The starting design is a 93-residue helical minibinder set against an Rrf2-linked NADH-flavin reductase from Bacillota.

Target: MKLVVIGANGNLGSRVVKQALNRGHEVKSIAYMSNGNCEGTEVIDKNLFEMTQEDLGEAEIIISAFGGGFKADPVINKEAYEKYIELLDGTNKKIIAIAGAGSLYTDSTHSMREYEVPGYSETLAGISRNIKLGVDKIKERADLNWTAVCPSRKFDLEGPHTNNYIVGTDEEIIYNEDGNSYVTYEDLATAMLDIAEKDLYNRQVVTIATVTVKEEEA

Starting binder: MTYREARLATLGGKYVSQDMLEMAKDIYAELKALGGGPISDELRQDIRDLLEALADFKNEEIQELAEEFEEAFEEEDSEEMMDLLEEIGDILM

A model of the two together, with the target as the first chain:
């Protein structure tokens, strides 16, 4: 299929691009200040906020791994979702967009989101709150095809590609069979591509956890 | 339940890259707020915790930057520390 990947030169985005090419997809990479992580794709060097619908071309699916830089104002996380709405408006295209585990409810009581728990970093709470506000905006668009994908509490850059994950659909932190809220970057990229290919979780927030692959026979 | 307790319940308290990124962002914000003023004992401990976590992270560029960060910390060079935290953070993002 034809895919647009936003944030394609970042840690998550480059894994999405690599896995998409390995699956035989055609990829257009949106890569602000390109660094060569997007080999084998058409590369457009644009900031997300400079994009227009023309940049999408004939792509059916947009996968956004957008994240602001280390010093970015947290409000850009809400503005990213406003931009996704603009890019999709009047189209039949679908976006699968990164969100944040900090925006999920801590448990089934839905009494607090992670960023509201006492002791949560004030610096990071701004990011999580703005992601939640952005997701709230796209939730108002019942006419758009979107999925917001959250990692787990621990999102491991160096963790393995297991190809084995579980999905939560209640906007709550989830735990794998080992009792850990944990996902690897590789498995999150796999989940985003699976959601794209199978057209899953339309107009839903989901969260992903890596499952320990059973390697021993009991 | 505090945020720290919730994080420690995962992987037996083992640090991953996102934890280091979060620690780096928090330390950066505290150094910025100090404006070159003296580093408190509490902030020193936060810095030592980050250095310990980075030492276990298997990435050569991160380990080299961590050594430079430790040197800047010994000299209390807050501007250099902030620059190095940004470089570390950009790799982890």
């Amino acid at each position: 299929m034809k895919l647009v990947v936003i944030g394609a030169n970042g840690n998550l985005g480059s894994r999405v691009v690599k896995q998409a090419l390995n699956r035989g997809h055609e990829v257009k990479s949106i890569a602000y200040m390109s660094n060569g992580n997007c080999e084998g794709t058409e590369v457009i060097d644009k900031n997300l906020f400079e994009m227009t619908q023309e940049d999408l071309g004939e792509a059916e699916i947009i996968i956004s791994a957008f994240g602001g830089g280390f010093k970015a104002d947290p409000v850009i996380n809400k503005e990213a979702y406003e931009k996704y709405i603009e890019l999709l408006d009047g189209t039949n295209k679908k976006i699968i967009a990164i969100a944040g585990a900090g925006s999920l409810y801590t448990d089934s009581t839905h009494s607090m989101r992670e960023y509201e728990v006492p002791g949560y970093s004030e610096t990071l709470a701004g990011i999580s709150r703005n992601i939640k506000l952005g997701v709230d905006k796209i939730k108002e668009r019942a006419d758009l095809n979107w999925t917001a994908v959250c990692p787990s509490r621990k999102f491991d850059l160096e963790g393995p590609h297991t190809n084995n994950y579980i999905v939560g659909t209640d906007e709550e932190i989830i735990y794998n069979e080992d009792g850990n809220s944990y996902v690897t970057y590789e498995d999150l990229a796999t989940a985003m591509l699976d959601i794209a290919e199978k057209d899953l979780y339309n107009r839903q927030v989901v969260t992903i956890a890596t499952v320990t692959v059973k390697e021993e026979e009991a | 339940m505090t945020y720290r307790e919730a994080r420690l319940a995962t992987l037996g308290g083992k640090y991953v890259s996102q934890d280091m990124l979060e620690m780096a962002k928090d330390i950066y914000a505290e150094l910025k707020a100090l404006g070159g003023g003296p580093i408190s004992d509490e902030l020193r401990q936060d810095i030592r915790d980050l250095l310990e976590a980075l030492a276990d992270f298997k990435n050569e560029e991160i380990q080299e930057l961590a050594e430079e960060f430790e040197e800047a910390f010994e000299e209390e060079d807050s501007e250099e520390m902030m620059d190095l935290l940004e470089e570390i953070g950009d790799i982890l993002m």

The binder's second helix runs from the target's Phe155 toward its Phe70 and Leu124, while the fifth helix approaches Phe70 and Lys71. The first helix and the following loop reach the target's Tyr120 and Lys154. Every structure and outcome here is computed, with no affinity measured.

For the binder replacements Tyr3 to Phe, Glu86 to Leu and Ile91 to Ser, the model expects binding to fall sharply. The variant cannot be placed reliably, so its contacts are unknown. Leucine cannot keep Glu86's salt bridge to the target's Lys71, which may contribute.

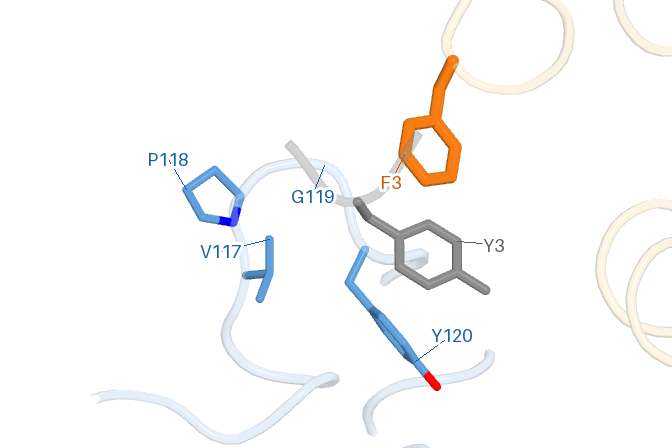
Tyr3 to Phe, laid onto the earlier pose near the target's Pro118 and Tyr120, with the old side chain gray, the new orange and target residues blue. These views use one predicted model apiece and draw its polar contacts as dashes; only those that persist from model to model count as bonds in the text.

The variant with Val16 to Thr, Met20 to Arg and Lys25 to Tyr is predicted to bind more strongly than the starting design. Thr16 adds the target's Tyr182 to its neighbors, and Arg20 pairs with the target's Glu158 where methionine made no lasting contact. Tyr25 gives up lysine's hydrogen bond but spreads across the target's Phe70, Thr123, Leu124 and Ile127, a largely nonpolar patch suited to a ring. Any of these could help, and all carry forward in the running best.

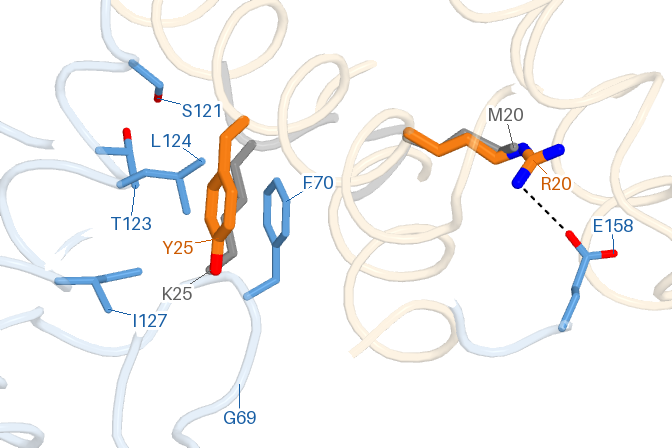
Lys25 to Tyr and Met20 to Arg, with the target's Phe70, Leu124, Ile127 and Glu158.

Set against the running best, the variant with Thr10 to Leu, Asp19 to Tyr and Arg20 to His is predicted to be far inferior. None of the new side chains holds a contact. The salt bridges from Asp19 to the target's Lys154 and from Arg20 to its Glu158 both vanish, a plausible cause.

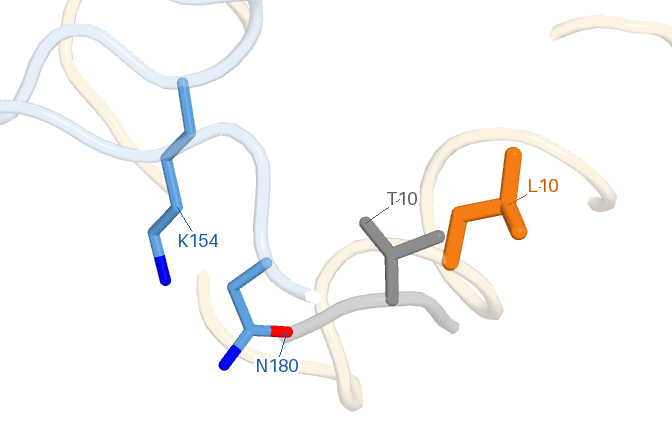
Thr10 to Leu, with the target's Lys154 and Asn180.

For Arg7 to Gly, Asp19 to Glu and Leu92 to Ala, the model expects binding to drop steeply. No dependable arrangement emerges. Glycine removes the side chain that hydrogen-bonded to the backbone of the target's Arg153 and may loosen the first helix, while glutamate keeps Asp19's charge but changes its reach.

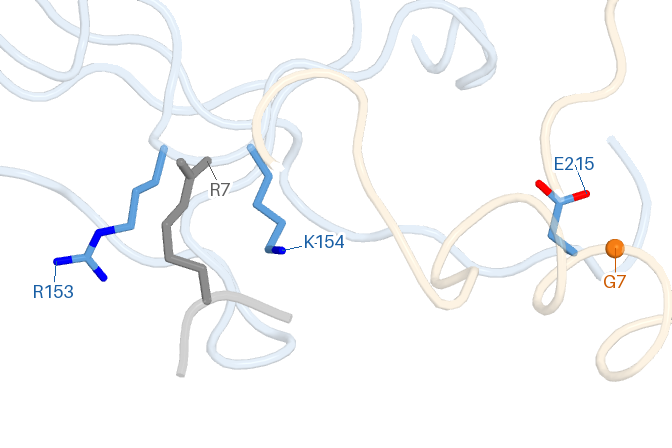
Arg7 to Gly, laid onto the earlier pose near the target's Arg153 and Lys154.

The variant with Tyr3 to Ile, Arg7 to Pro, Leu8 to Phe and Gln18 to Glu is expected to bind more weakly than the running best. The binder shifts, and all three replaced first-helix positions lose touch with the target, perhaps because proline disrupts helices. Glu18 still meets the target's Phe155, but without the backbone hydrogen bond.

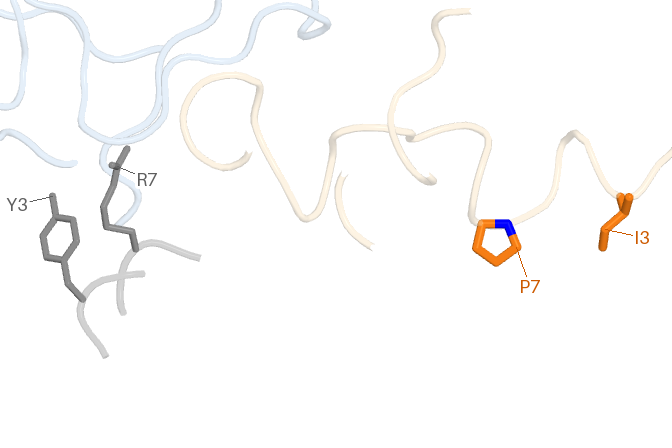
Tyr3 to Ile and Arg7 to Pro, with the old binder laid onto the new pose and no target residue close enough to draw.

With Tyr3 to Phe, Asp26 to Glu and Tyr28 to Phe, predicted binding is about level with the running best, which stays in place. Phe3 withdraws from the target's Val117 and Tyr120, but Glu26 keeps the hydrogen bond to its Ser121, and Phe28 still rests against its Phe70 and Lys71. Neither tyrosine hydroxyl seems essential.

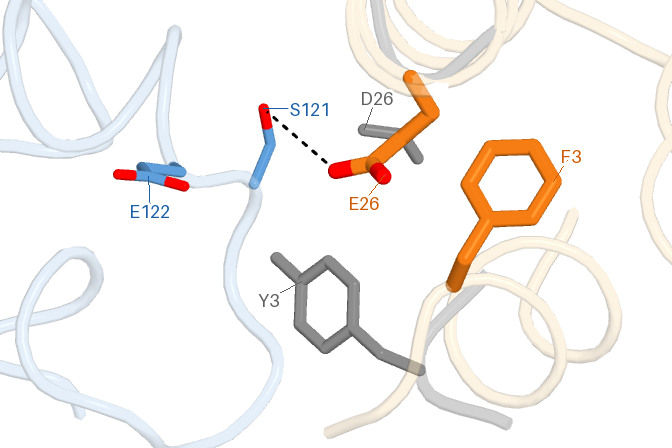
Tyr3 to Phe and Asp26 to Glu near the target's Ser121 and Glu122, with the old binder laid onto the new pose.

For Leu8 to Thr, Leu21 to Phe and Glu22 to Arg, the model expects a large fall in binding. Phe21 and Arg22 retain their predecessors' partners, the target's Phe70 and Leu124. However, the binder's Tyr3, Arg7 and Leu11 each lose a contact, so the added bulk or reversed charge may unsettle the fit farther away.

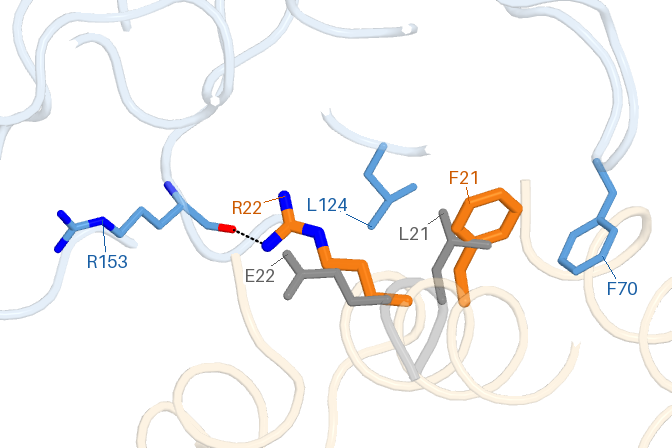
Glu22 to Arg and Leu21 to Phe, with the target's Phe70, Leu124 and Arg153.

The variant with Leu21 to Ile, Phe57 to Ile and Glu86 to Asp is predicted to bind far more weakly. Its placement is uncertain. Isoleucine changes the shape offered to the target's Phe70 at position 21 and removes a ring beside its Leu157 at position 57, while aspartate may be too short to reach its Lys71.

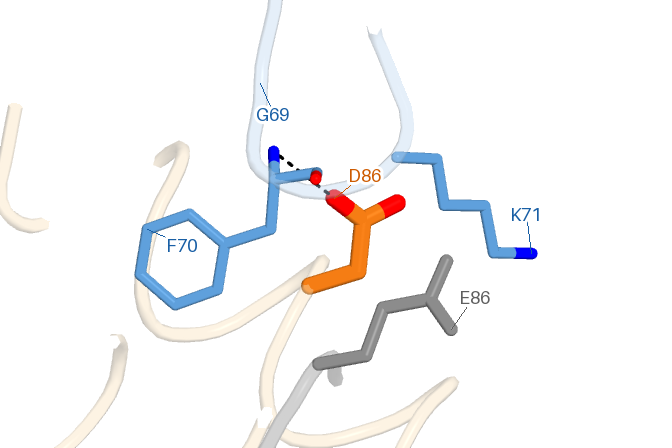
Glu86 to Asp, with the target's Gly69, Phe70 and Lys71.

Compared with the running best, the variant with Glu22 to Leu, Tyr28 to Arg, Ile91 to Ala and Leu92 to Gln is computed to be much inferior. Without a trustworthy complex, the cause stays open. Arginine brings positive charge where Tyr28 lay against the target's Lys71, and losing two large nonpolar residues could loosen the fifth helix.

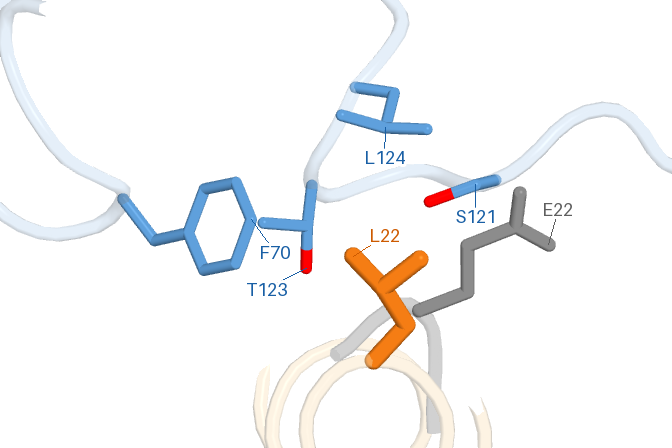
Glu22 to Leu, with the target's Phe70, Thr123 and Leu124.

For Asp26 to Leu, Leu85 to Thr, Asp90 to Arg and Leu92 to Tyr, the model expects binding to fall a long way. It finds no convincing way to seat the binder. The aspartates had hydrogen-bonded to the target's Ser121 and the backbone of its Phe70, roles that leucine and arginine are unlikely to reproduce.

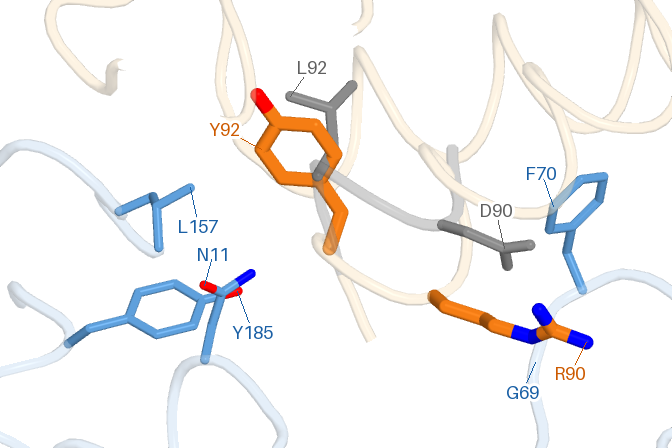
Leu92 to Tyr and Asp90 to Arg, with the target's Asn11, Phe70, Leu157 and Tyr185.

The variant with Thr16 to Tyr, Tyr25 to Gly and Tyr28 to Glu is expected to show much weaker binding. Its position on the target is unresolved. Both rings that the second helix laid against the target's Phe70 are gone, and tyrosine may crowd the space Thr16 occupied beside the target's Lys154.

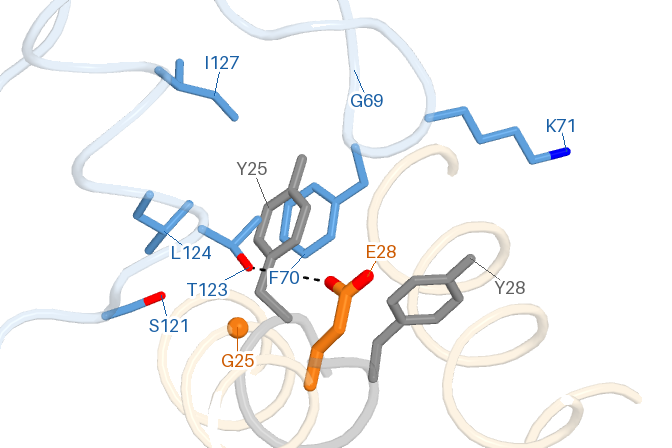
Tyr25 to Gly and Tyr28 to Glu, with the target's Phe70, Lys71, Leu124 and Ile127.

With Thr10 to Ile, Arg20 to Ala and Gly89 to Phe, predicted binding is far inferior to the running best. Ile10 makes no lasting contact, and Ala20 forfeits the salt bridge to the target's Glu158. Phe89 reaches the target's Phe70, but the binder's Leu21 and Ala24 lose it, suggesting that the new ring displaces existing packing.

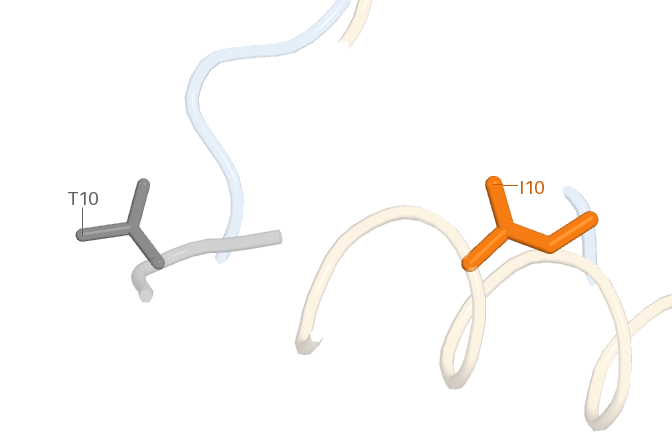
Thr10 to Ile, with the old binder laid onto the new pose and no target residue within drawing range.

For Leu8 to Val, Leu85 to Ile and Met93 to Phe, the model expects binding to fall. Val8 still grazes the target's Lys154, and Ile85 sits more firmly against its Phe70. Phe93 extends to the target's Gly67 but loses a backbone hydrogen bond to its Asn11, which may outweigh the extra packing.

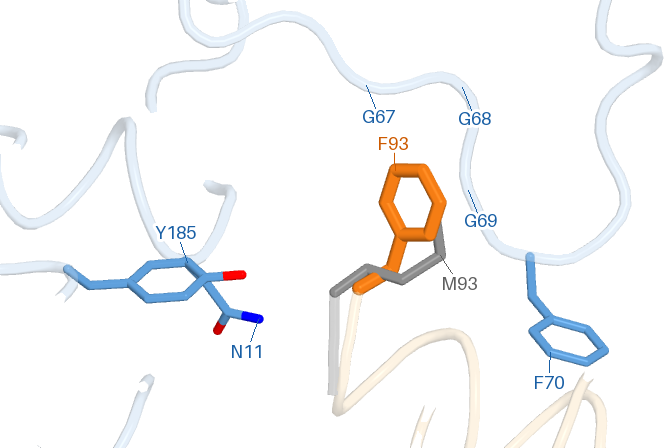
Met93 to Phe, with the target's Asn11 and Gly67 through Phe70.

The variant with Gln18 to Leu, Ala24 to Gly, Tyr25 to Glu and Met93 to Phe is predicted to bind far more weakly. No reliable complex is found. Glycine may destabilize the second helix, and glutamate offers a charge to the nonpolar target patch that Tyr25 covered.

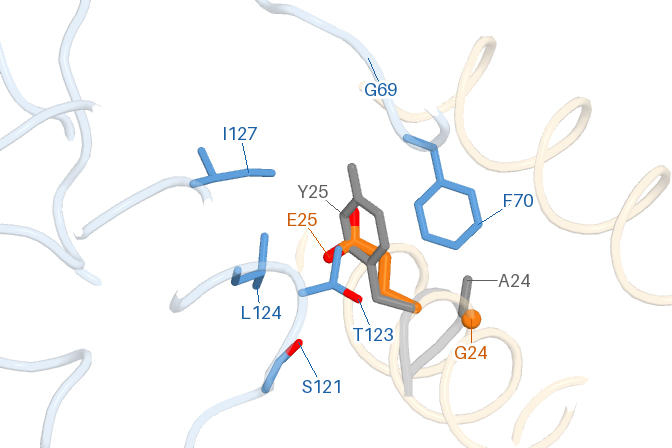
Tyr25 to Glu and Ala24 to Gly, with the target's Phe70, Leu124 and Ile127.

Set against the running best, the variant with Thr10 to Pro, Tyr28 to His, Arg48 to Glu and Glu52 to Asn is predicted to be superior. His28 keeps the target's Phe70 but lets go of its Lys71, and the other three make no sustained contact. Elsewhere, the binder's Arg7 gains a salt bridge to the target's Glu114. Proline might help by stiffening the nearby loop, though its effect is not isolated. All four replacements carry forward in the new running best.

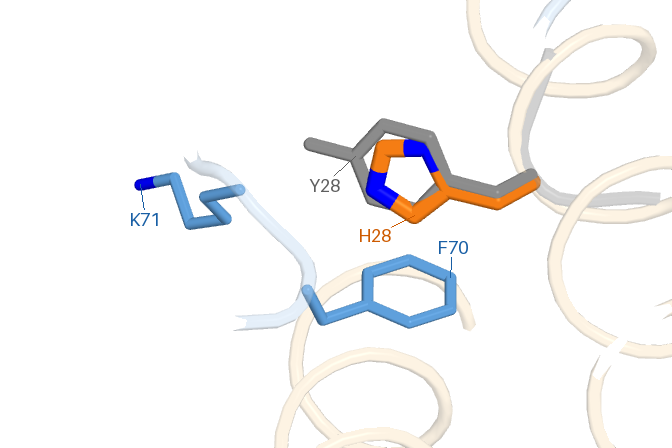
Tyr28 to His, with the target's Phe70 and Lys71.

For Glu70 to Arg, Phe73 to Met and Asp83 to Glu, the model expects binding to hold about steady. These binder positions, on the fourth and fifth helices, do not engage the target before or after, which fits the result. The running best is unchanged.

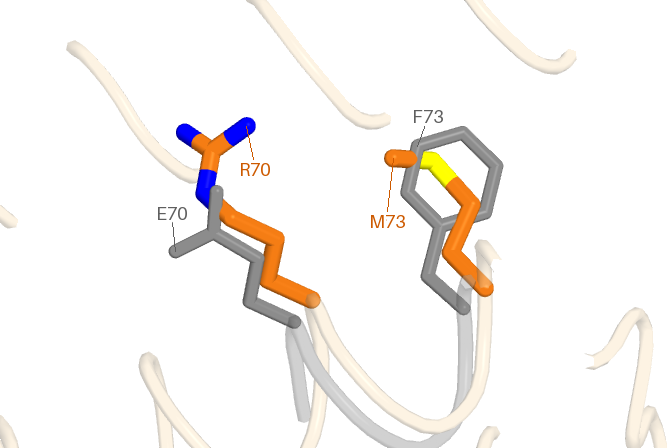
The binder's Glu70 to Arg and Phe73 to Met, with no target residue near enough to draw.

The variant with Ala24 to Leu, Tyr25 to Phe and Glu86 to Gly is expected to bind more weakly than the running best. Leu24 and Phe25 keep their predecessors' contacts, but Gly86 loses the salt bridge to the target's Lys71. The binder's Asp83 picks up that lysine, while its Arg7 parts from the target's Glu114. The substitute pairing apparently does not make up the losses.

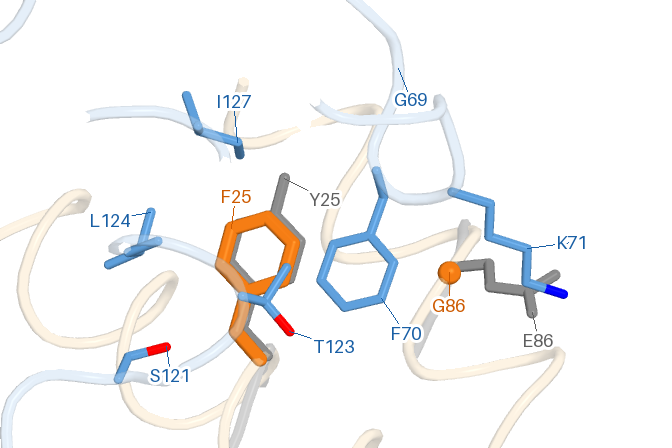
Tyr25 to Phe and Glu86 to Gly, with the target's Phe70, Lys71 and Leu124.

The best design overall combines Val16 to Thr, Met20 to Arg and Lys25 to Tyr with Thr10 to Pro, Tyr28 to His, Arg48 to Glu and Glu52 to Asn. Its interface is modelled with confidence, and its predicted binding is far better than the starting design's.

Final binder: MTYREARLAPLGGKYTSQDRLEMAYDIHAELKALGGGPISDELRQDIEDLLNALADFKNEEIQELAEEFEEAFEEEDSEEMMDLLEEIGDILM

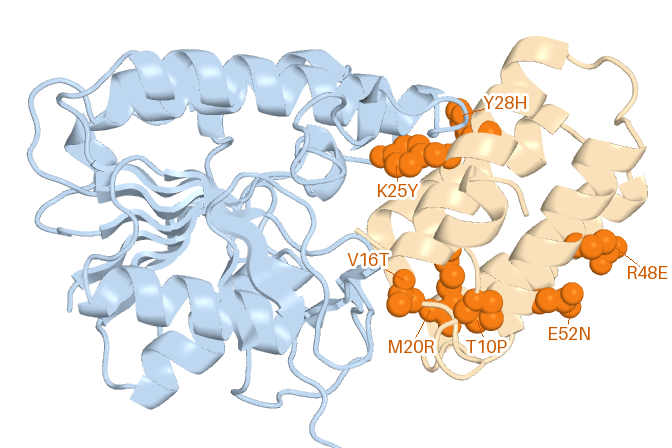
The final complex, with the target pale blue, the binder pale orange and side chains that differ from the start as orange spheres.

The predictions favor a binder that surrounds the target's Phe70 with compact nonpolar side chains at binder positions 21 and 24, methionine at 93, and rings at 25 and 28, with Tyr25 also covering the target's Leu124 and Ile127. Around that core they favor matched charges: the binder's Arg7, Asp19, Arg20 and Glu86 opposite the target's Glu114, Lys154, Glu158 and Lys71, respectively. An acidic side chain at binder position 26 suits the target's Ser121, and the binder's Ser17 and Gln18 hydrogen-bond to the backbone of the target's Phe155.

Because replacements came in groups, the warnings are inferences. The predictions argue against breaking those salt bridges, putting glycine or proline into the contacting helices, trading the rings at binder positions 25 and 28 for charged side chains, or crowding the target's Phe70 with extra phenylalanines at binder positions 21, 89 or 93.